Nanobody substitutions against the toxin RelE

The target is the addiction module toxin RelE from the Parcubacteria group: MKIVILFTVHTFLDKLDAPVRSEAYKLLDLLEQYGHSLSMPVAKPIGGGLWELRLTGRPQIRMLYSFCDGFPVVVIALQKQRSALPQSAIELAKRRFSEYCK

The starting nanobody, numbered sequentially along its chain, is: QVQLVESGGGLVQAGGSLRLSCAASGRYFNPYAMGWFRQAPGKEREIVGAIRGPKGRIYYADSVRGRVTISRDYAQNTVYLQMNSLKPEDTAVYYCAARRELSGGIPLKPEEYDYWGQGTQVTVSS

Co-folded model of the target and the binder:
């Protein structure tokens, strides 16, 4: 296994409509395949070692991840409603990653 | 859809060794912690040891400390329990367990675990 998805991310994805969920898993497959090499337009660094997987269209989905010992850990998924990620989501992502990778 | 499958149990002479394996299945299933528990006849299920996170922080119960080693193959999503210097008192059904959600530490109690295998019998003869 080259990718970790926290349970809360699974729960979020399970609630998506099937076509949207399928697209989200395609992005996760790309992350599993490319890891650190994954870049724009599908992945964006957002600072502090945190990255954003980007599902565009409607709804806009974002999945935040960071790397623990070389493998990605996806710590939060959310539906984007503004142009910028909420600071609370970024702080939550950092806290979850720190707890997982300690 | 998530399944835990134990293997490696059996009959062994006192002083011997066994290696138990627990494979976890499920798409993107990456439990926060995995643990080994055992239950002897007439006794409550007790922790043997547990491992959490990719850094591999480990707990061992005092009754087995120094005689067991827990390891995890993260790529295969498998946890192992190497048991050495086995005693008749180690005779029990051994259960693999997994916890999905993050916690502040290593889960030590059975109620903290969400998934359980069917168990594998370990019998240590004198």
């Amino acid at each position: 296994m080259k990718i970790v998805i926290l349970f809360t991310v699974h729960t979020f994805l399970d609630k998506l409509d099937a076509p949207v969920r399928s697209e989200a898993y395609k992005l996760l497959d790309l992350l599993e395949q490319y890891g650190h090499s994954l870049s724009m337009p599908v992945a964006k660094p957002i600072g502090g070692g945190l990255w954003e997987l980007r599902l565009t269209g409607r709804p806009q989905i974002r999945m935040l991840y960071s790397f623990c010992d070389g493998f990605p850990v996806v710590v939060i998924a959310l539906q984007k409603q503004r142009s910028a990620l909420p600071q609370s989501a970024i702080e939550l992502a950092k806290r979850r990653f720190s707890e997982y990778c300690k | 859809q998530v399944q835990l499958v134990e293997s490696g149990g059996g009959l062994v002479q006192a002083g011997g060794s066994l290696r138990l394996s627990c494979a976890a299945s499920g798409r993107y299933f990456n439990p926060y912690a995995m643990g080994w528990f055992r239950q002897a006849p007439g006794k409550e299920r007790e922790i043997v040891g547990a491992i959490r996170g990719p850094k591999g922080r480990i707990y061992y119960a005092d009754s087995v400390r120094g005689r067991v080693t827990i390891s995890r193959d993260y790529a295969q999503n498998t946890v192992y329990l190497q048991m050495n210097s086995l005693k008749p008192e180690d005779t029990a059904v051994y259960y693999c367990a997994a916890r999905r959600e993050l916690s502040g530490g290593i889960p030590l109690k059975p109620e903290e675990y969400d998934y359980w295998g069917q168990g594998t019998q370990v019998t240590v003869s004198s």

All structures and outcomes here come from modelling, so they are plausible predictions that no experiment has checked.

1. Leu102→Pro, in the nanobody's CDR3, is predicted to weaken binding. Proline removes a backbone NH and restricts the loop, but neither sequence docks reliably enough for contacts to explain the result. The starting nanobody remains the parent sequence.

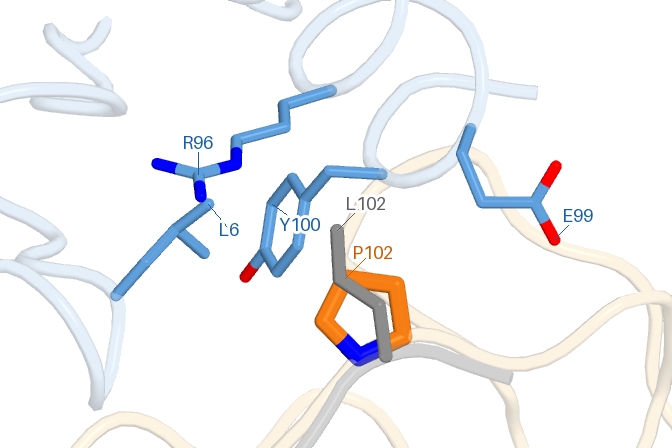
Leu102→Pro near target Leu6, Arg96, Glu99 and Tyr100, with the old side chain gray, the new one orange and target residues blue. The close-ups each come from a single predicted structure, whose polar contacts are dashed; the text goes by what most predictions agree on, which may be fewer bonds.

2. Arg27→Asn + Arg52→Tyr, in CDR1 and CDR2, weakens predicted binding. Two positive charges go at once, and with the placement still uncertain, neither can be singled out. Both arginines stay.

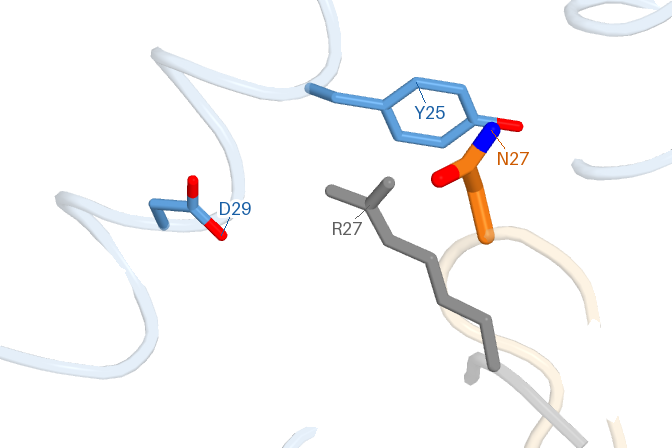
Arg27→Asn beside target Tyr25 and Asp29.

3. With Lys55→Gln in CDR2, binding is expected to weaken. The side chain stays polar but loses its charge, though there is no dependable binding geometry to show whether that is the cause. Lys55 is retained.

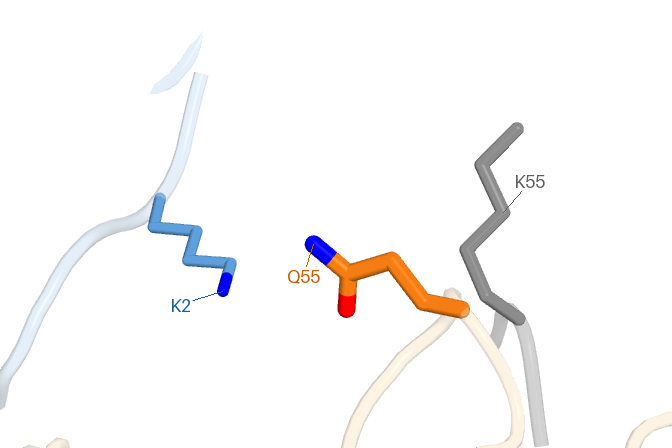
Lys55→Gln near target Lys2, with the old binder superimposed on the new pose.

4. Tyr32→Arg in CDR1 is predicted to weaken binding. An aromatic ring gives way to a flexible, charged chain, but the unresolved interface offers no explanation. The parent sequence is unchanged.

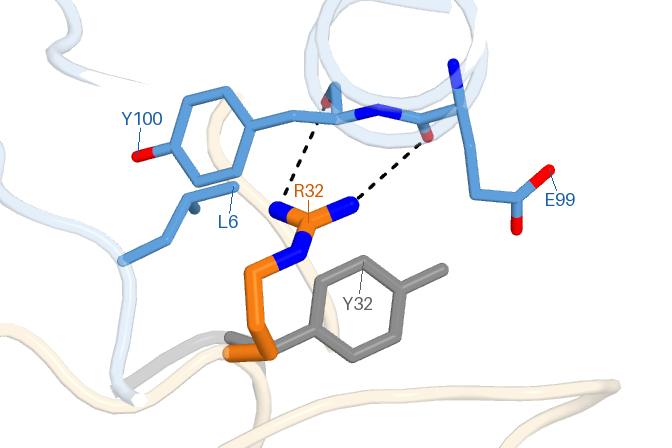
Tyr32→Arg with target Leu6, Glu99 and Tyr100.

5. Arg100→Val + Glu101→Ser, both in CDR3, is predicted to strengthen binding. The nanobody now has a credible position on the target, with Val100 against target Phe7 and Ser101 making no consistent contact. A compact hydrophobic group plausibly suits that ring, although the serine could contribute by changing the loop's shape or charge. The pair is carried forward together.

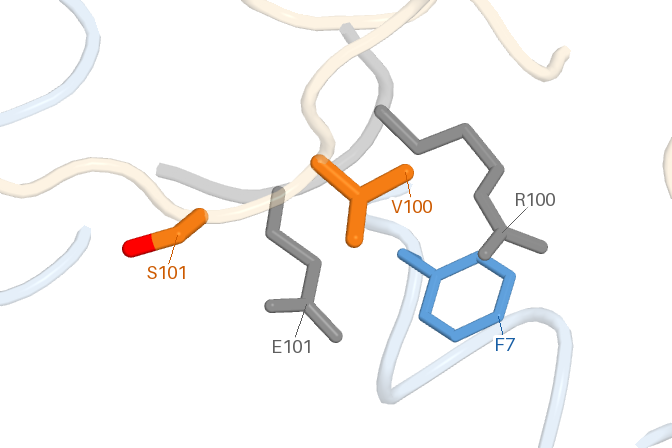
Arg100→Val + Glu101→Ser near target Phe7.

6. Ser103→Gly in CDR3 strengthens modelled binding. Both residues only graze target Glu99, so the contacts do not account for the gain. Glycine may let the loop adopt backbone angles that are awkward for serine. This variant becomes the parent sequence.

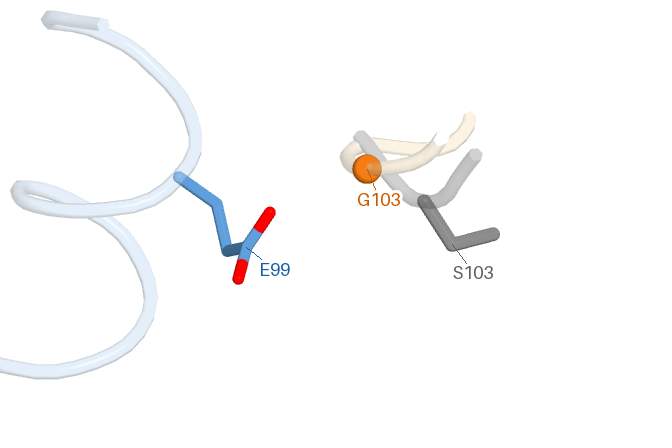
Ser103→Gly next to target Glu99.

7. For Asn30→Tyr in CDR1, the prediction is much stronger binding. Asparagine only brushes target Ile3, Val4 and Ile5, whereas tyrosine rests against Val4. The ring probably covers this hydrophobic stretch better than a small amide does.

Elsewhere, nanobody Tyr32 gains a hydrogen bond to the backbone of target Tyr100, while Phe29, Lys55 and Tyr74 lose their contacts with target Ile5, Cys101 and Val4, respectively. The benefit may therefore involve a wider resettling of the interface. Tyr30 joins the parent sequence.

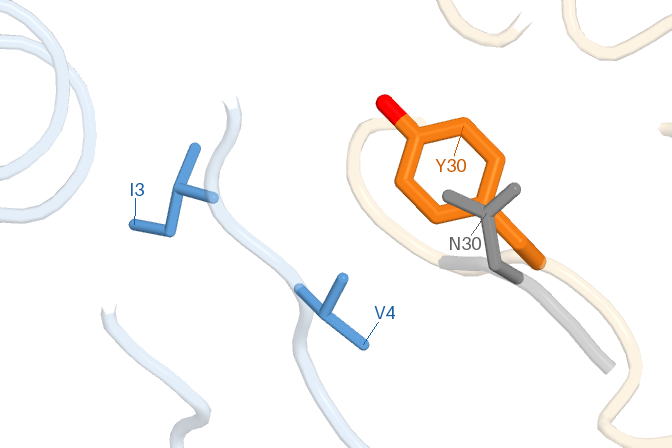
Asn30→Tyr alongside target Ile3 and Val4.

8. Phe29→Leu in CDR1 is predicted to weaken binding greatly. Phenylalanine lies against target Leu6, Phe7 and His10, and leucine keeps only the last two. Nanobody Pro54 picks up target Phe71, but the Tyr32 hydrogen bond to target Tyr100 disappears. A broad, flat ring seems to fill this site better than a smaller aliphatic group, and Phe29 stays.

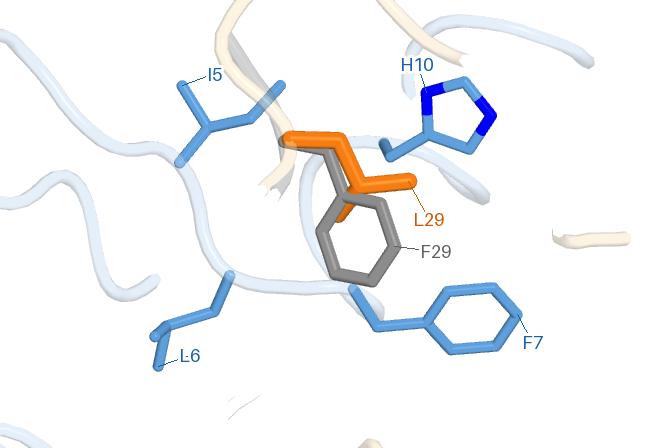
Phe29→Leu among target Ile5, Leu6, Phe7 and His10.

9. Arg27→His + Tyr28→Lys in CDR1 is expected to weaken binding sharply. His27 still touches target Tyr25 but lacks arginine's salt bridge to Asp29. The original Tyr28 packs against target Ile3, Ile5, Tyr25, Leu28 and Glu32, hydrogen bonds to Asp29 and Glu32, and forms a backbone-to-backbone hydrogen bond with Ile5.

Lysine keeps the backbone bond and most packing partners, and makes salt bridges to both acids, while the Tyr32 bond to target Tyr100 is lost. The new charge pairs apparently do not make up for what is removed, but the two substitutions cannot be separated here. Neither is kept.

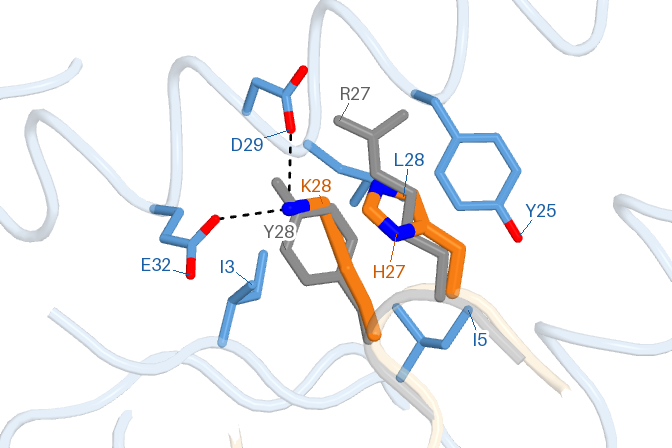
Arg27→His + Tyr28→Lys with target Ile3, Ile5, Tyr25, Leu28, Asp29 and Glu32.

10. Tyr28→Arg on its own also weakens predicted binding greatly. Tyrosine's network of packing and hydrogen bonds gives way to a complex that cannot be placed reliably. This suggests that the ring anchors CDR1 and that a positive charge is no replacement, despite the nearby acids. Tyr28 remains.

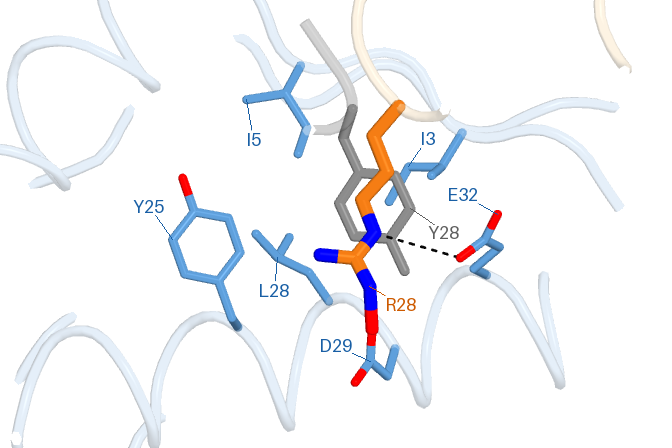
Tyr28→Arg near target Ile3, Ile5, Tyr25, Leu28, Asp29 and Glu32.

11. Val100→Leu in CDR3 is predicted to weaken binding by a large margin. Both side chains touch target Phe7, so the contacts give no clear reason. Valine's shorter, beta-branched shape may fit the space or support the loop better, and it stays in the parent sequence.

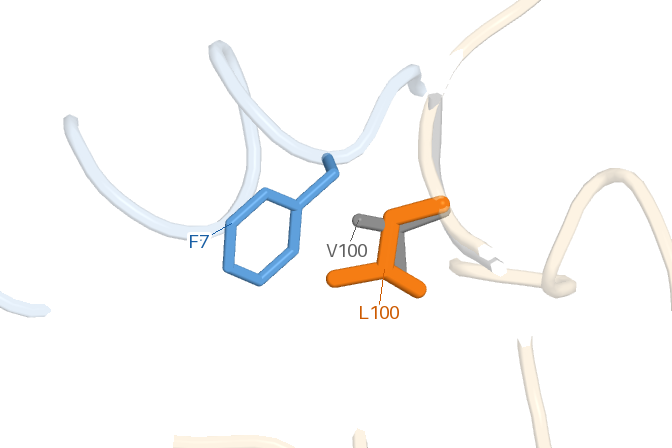
Val100→Leu beside target Phe7.

12. Modelled binding is much weaker with Phe29→Leu + Tyr115→Arg, in CDR1 and CDR3. Leu29 again misses target Leu6, and Arg115 gives up tyrosine's contact with target Phe7 without finding a stable partner. Nanobody Tyr32 and Leu102 lose their hydrogen bond and packing, respectively, with target Tyr100, while Tyr74 regains target Val4. Phe29→Leu alone already carries a large penalty, so the cost of Arg115 is unknown. Both are discarded.

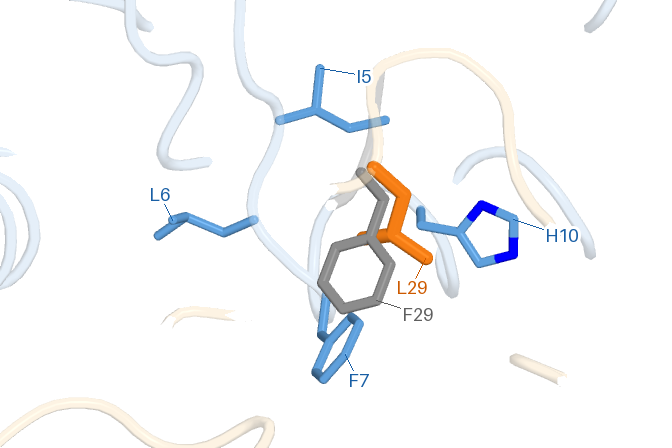
Phe29→Leu with target Ile5, Leu6, Phe7 and His10.

13. Tyr28→Trp in CDR1 is predicted to weaken binding, though less than arginine does there. Tryptophan preserves most of the packing, the backbone bond to target Ile5 and the hydrogen bond to Glu32, but touches Asp29 without hydrogen bonding to it. Nanobody Arg27 loses target Tyr25, and Tyr32 loses its bond to target Tyr100. The site seems to prefer a ring, with tyrosine's size and hydroxyl the closer match. The parent sequence keeps Tyr28.

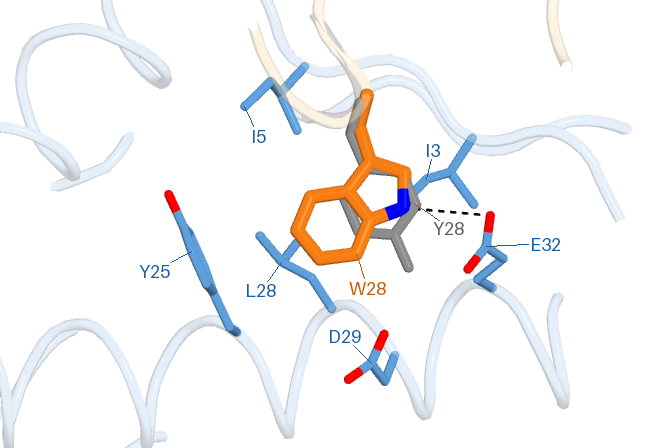
Tyr28→Trp among target Ile3, Ile5, Tyr25, Leu28, Asp29 and Glu32.

14. Phe29→Ile in CDR1 severely weakens predicted binding. Isoleucine touches target Ile5 and His10 but abandons Leu6 and Phe7, and the Tyr32 bond to target Tyr100 goes again. Together with the leucine result, this implies that hydrophobicity alone is insufficient here, so Phe29 is retained.

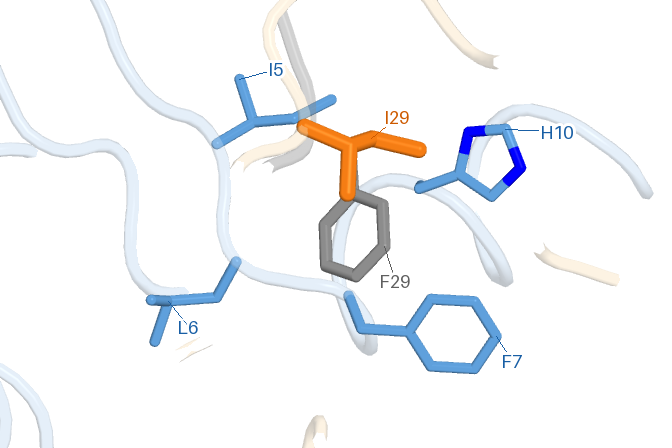
Phe29→Ile near target Ile5, Leu6, Phe7 and His10.

15. Pro54→Gly in CDR2 leaves predicted binding essentially unchanged. Proline's packing against target Cys68 and Tyr100 is exchanged for a hydrogen bond from the glycine backbone to Tyr100. Nanobody Phe29 gains target Ile5, and Arg52 hydrogen bonds to the backbone of target Lys102. These gains may offset the losses, which include the Tyr32 bond to target Tyr100, so losing that bond need not be costly in itself. Pro54 stays.

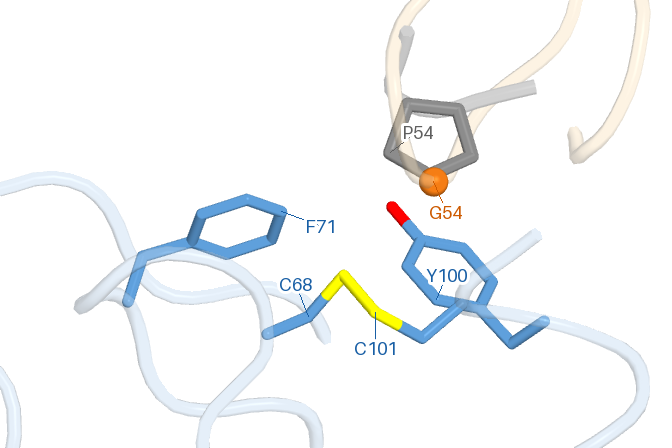
Pro54→Gly with target Cys68, Phe71, Tyr100 and Cys101.

16. Tyr28→Arg + Pro54→Phe, in CDR1 and CDR2, is expected to weaken binding greatly. Arg28 keeps the backbone bond to target Ile5 and forms salt bridges with Asp29 and Glu32, but packs only against Ile3 and Leu28. Phe54 retains proline's partners and adds target Val4, Phe71 and a backbone-to-backbone hydrogen bond with Tyr100.

Nanobody Lys55 gains target Cys101, while Phe29 loses target His10 and Tyr32 loses its bond to target Tyr100. Arg28 is very unfavorable alone and could explain the outcome, leaving the value of Phe54 open. Neither is adopted.

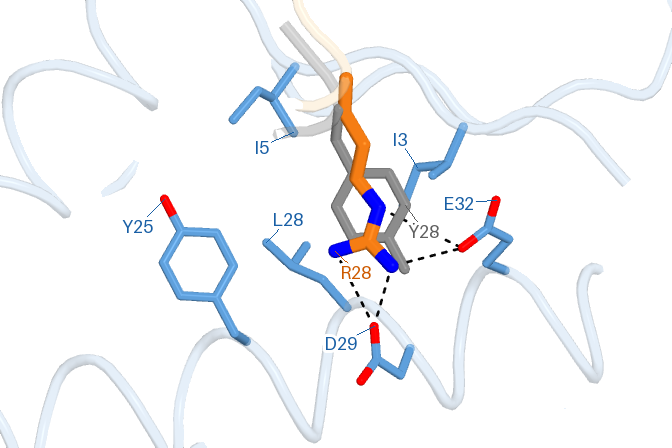
Tyr28→Arg beside target Ile3, Ile5, Tyr25, Leu28, Asp29 and Glu32.

The best design overall is variant 7, which carries Asn30→Tyr + Arg100→Val + Glu101→Ser + Ser103→Gly. It has a confidently modelled interface and is predicted to bind much more strongly than the starting nanobody. Its sequence is: QVQLVESGGGLVQAGGSLRLSCAASGRYFYPYAMGWFRQAPGKEREIVGAIRGPKGRIYYADSVRGRVTISRDYAQNTVYLQMNSLKPEDTAVYYCAARVSLGGGIPLKPEEYDYWGQGTQVTVSS

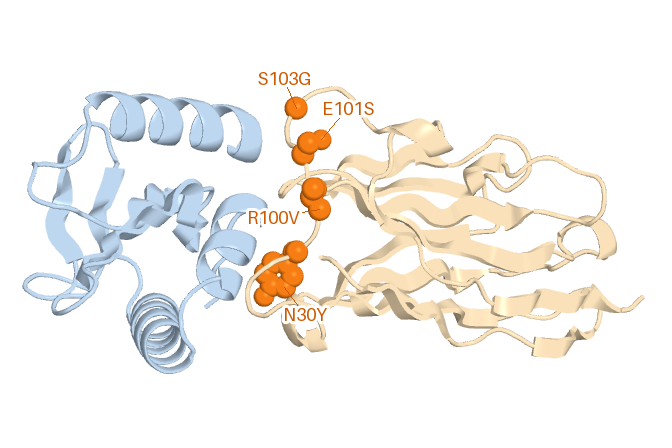
The final complex, with the target pale blue, the binder pale orange and side chains that differ from the start shown as orange spheres.

Against this target, the predictions favor an aromatic CDR1 laid along the hydrophobic N-terminal stretch. Nanobody Tyr28 combines ring packing with hydrogen bonds to target Asp29 and Glu32, Phe29 covers target Leu6, Phe7 and His10, and Tyr30 covers target Val4. Target Phe7 is also met by nanobody Val2, Tyr115 and Val100, with valine preferred over leucine at 100.

Near the target's C-terminus, nanobody Tyr32 and Leu102 pack against target Tyr100, and the favored Gly103 offers a backbone hydrogen bond to target Glu99. Nanobody Arg27 and Lys55 form salt bridges with target Asp29 and Asp69, and position 54 accepts proline or glycine.

The predictions most strongly disfavor trading the ring at nanobody position 28 for a positive charge, putting leucine or isoleucine at 29, and lengthening Val100 to leucine. Trp28 is also disfavored, as are Arg32, Gln55 and Pro102, though those three are tested only in the starting nanobody.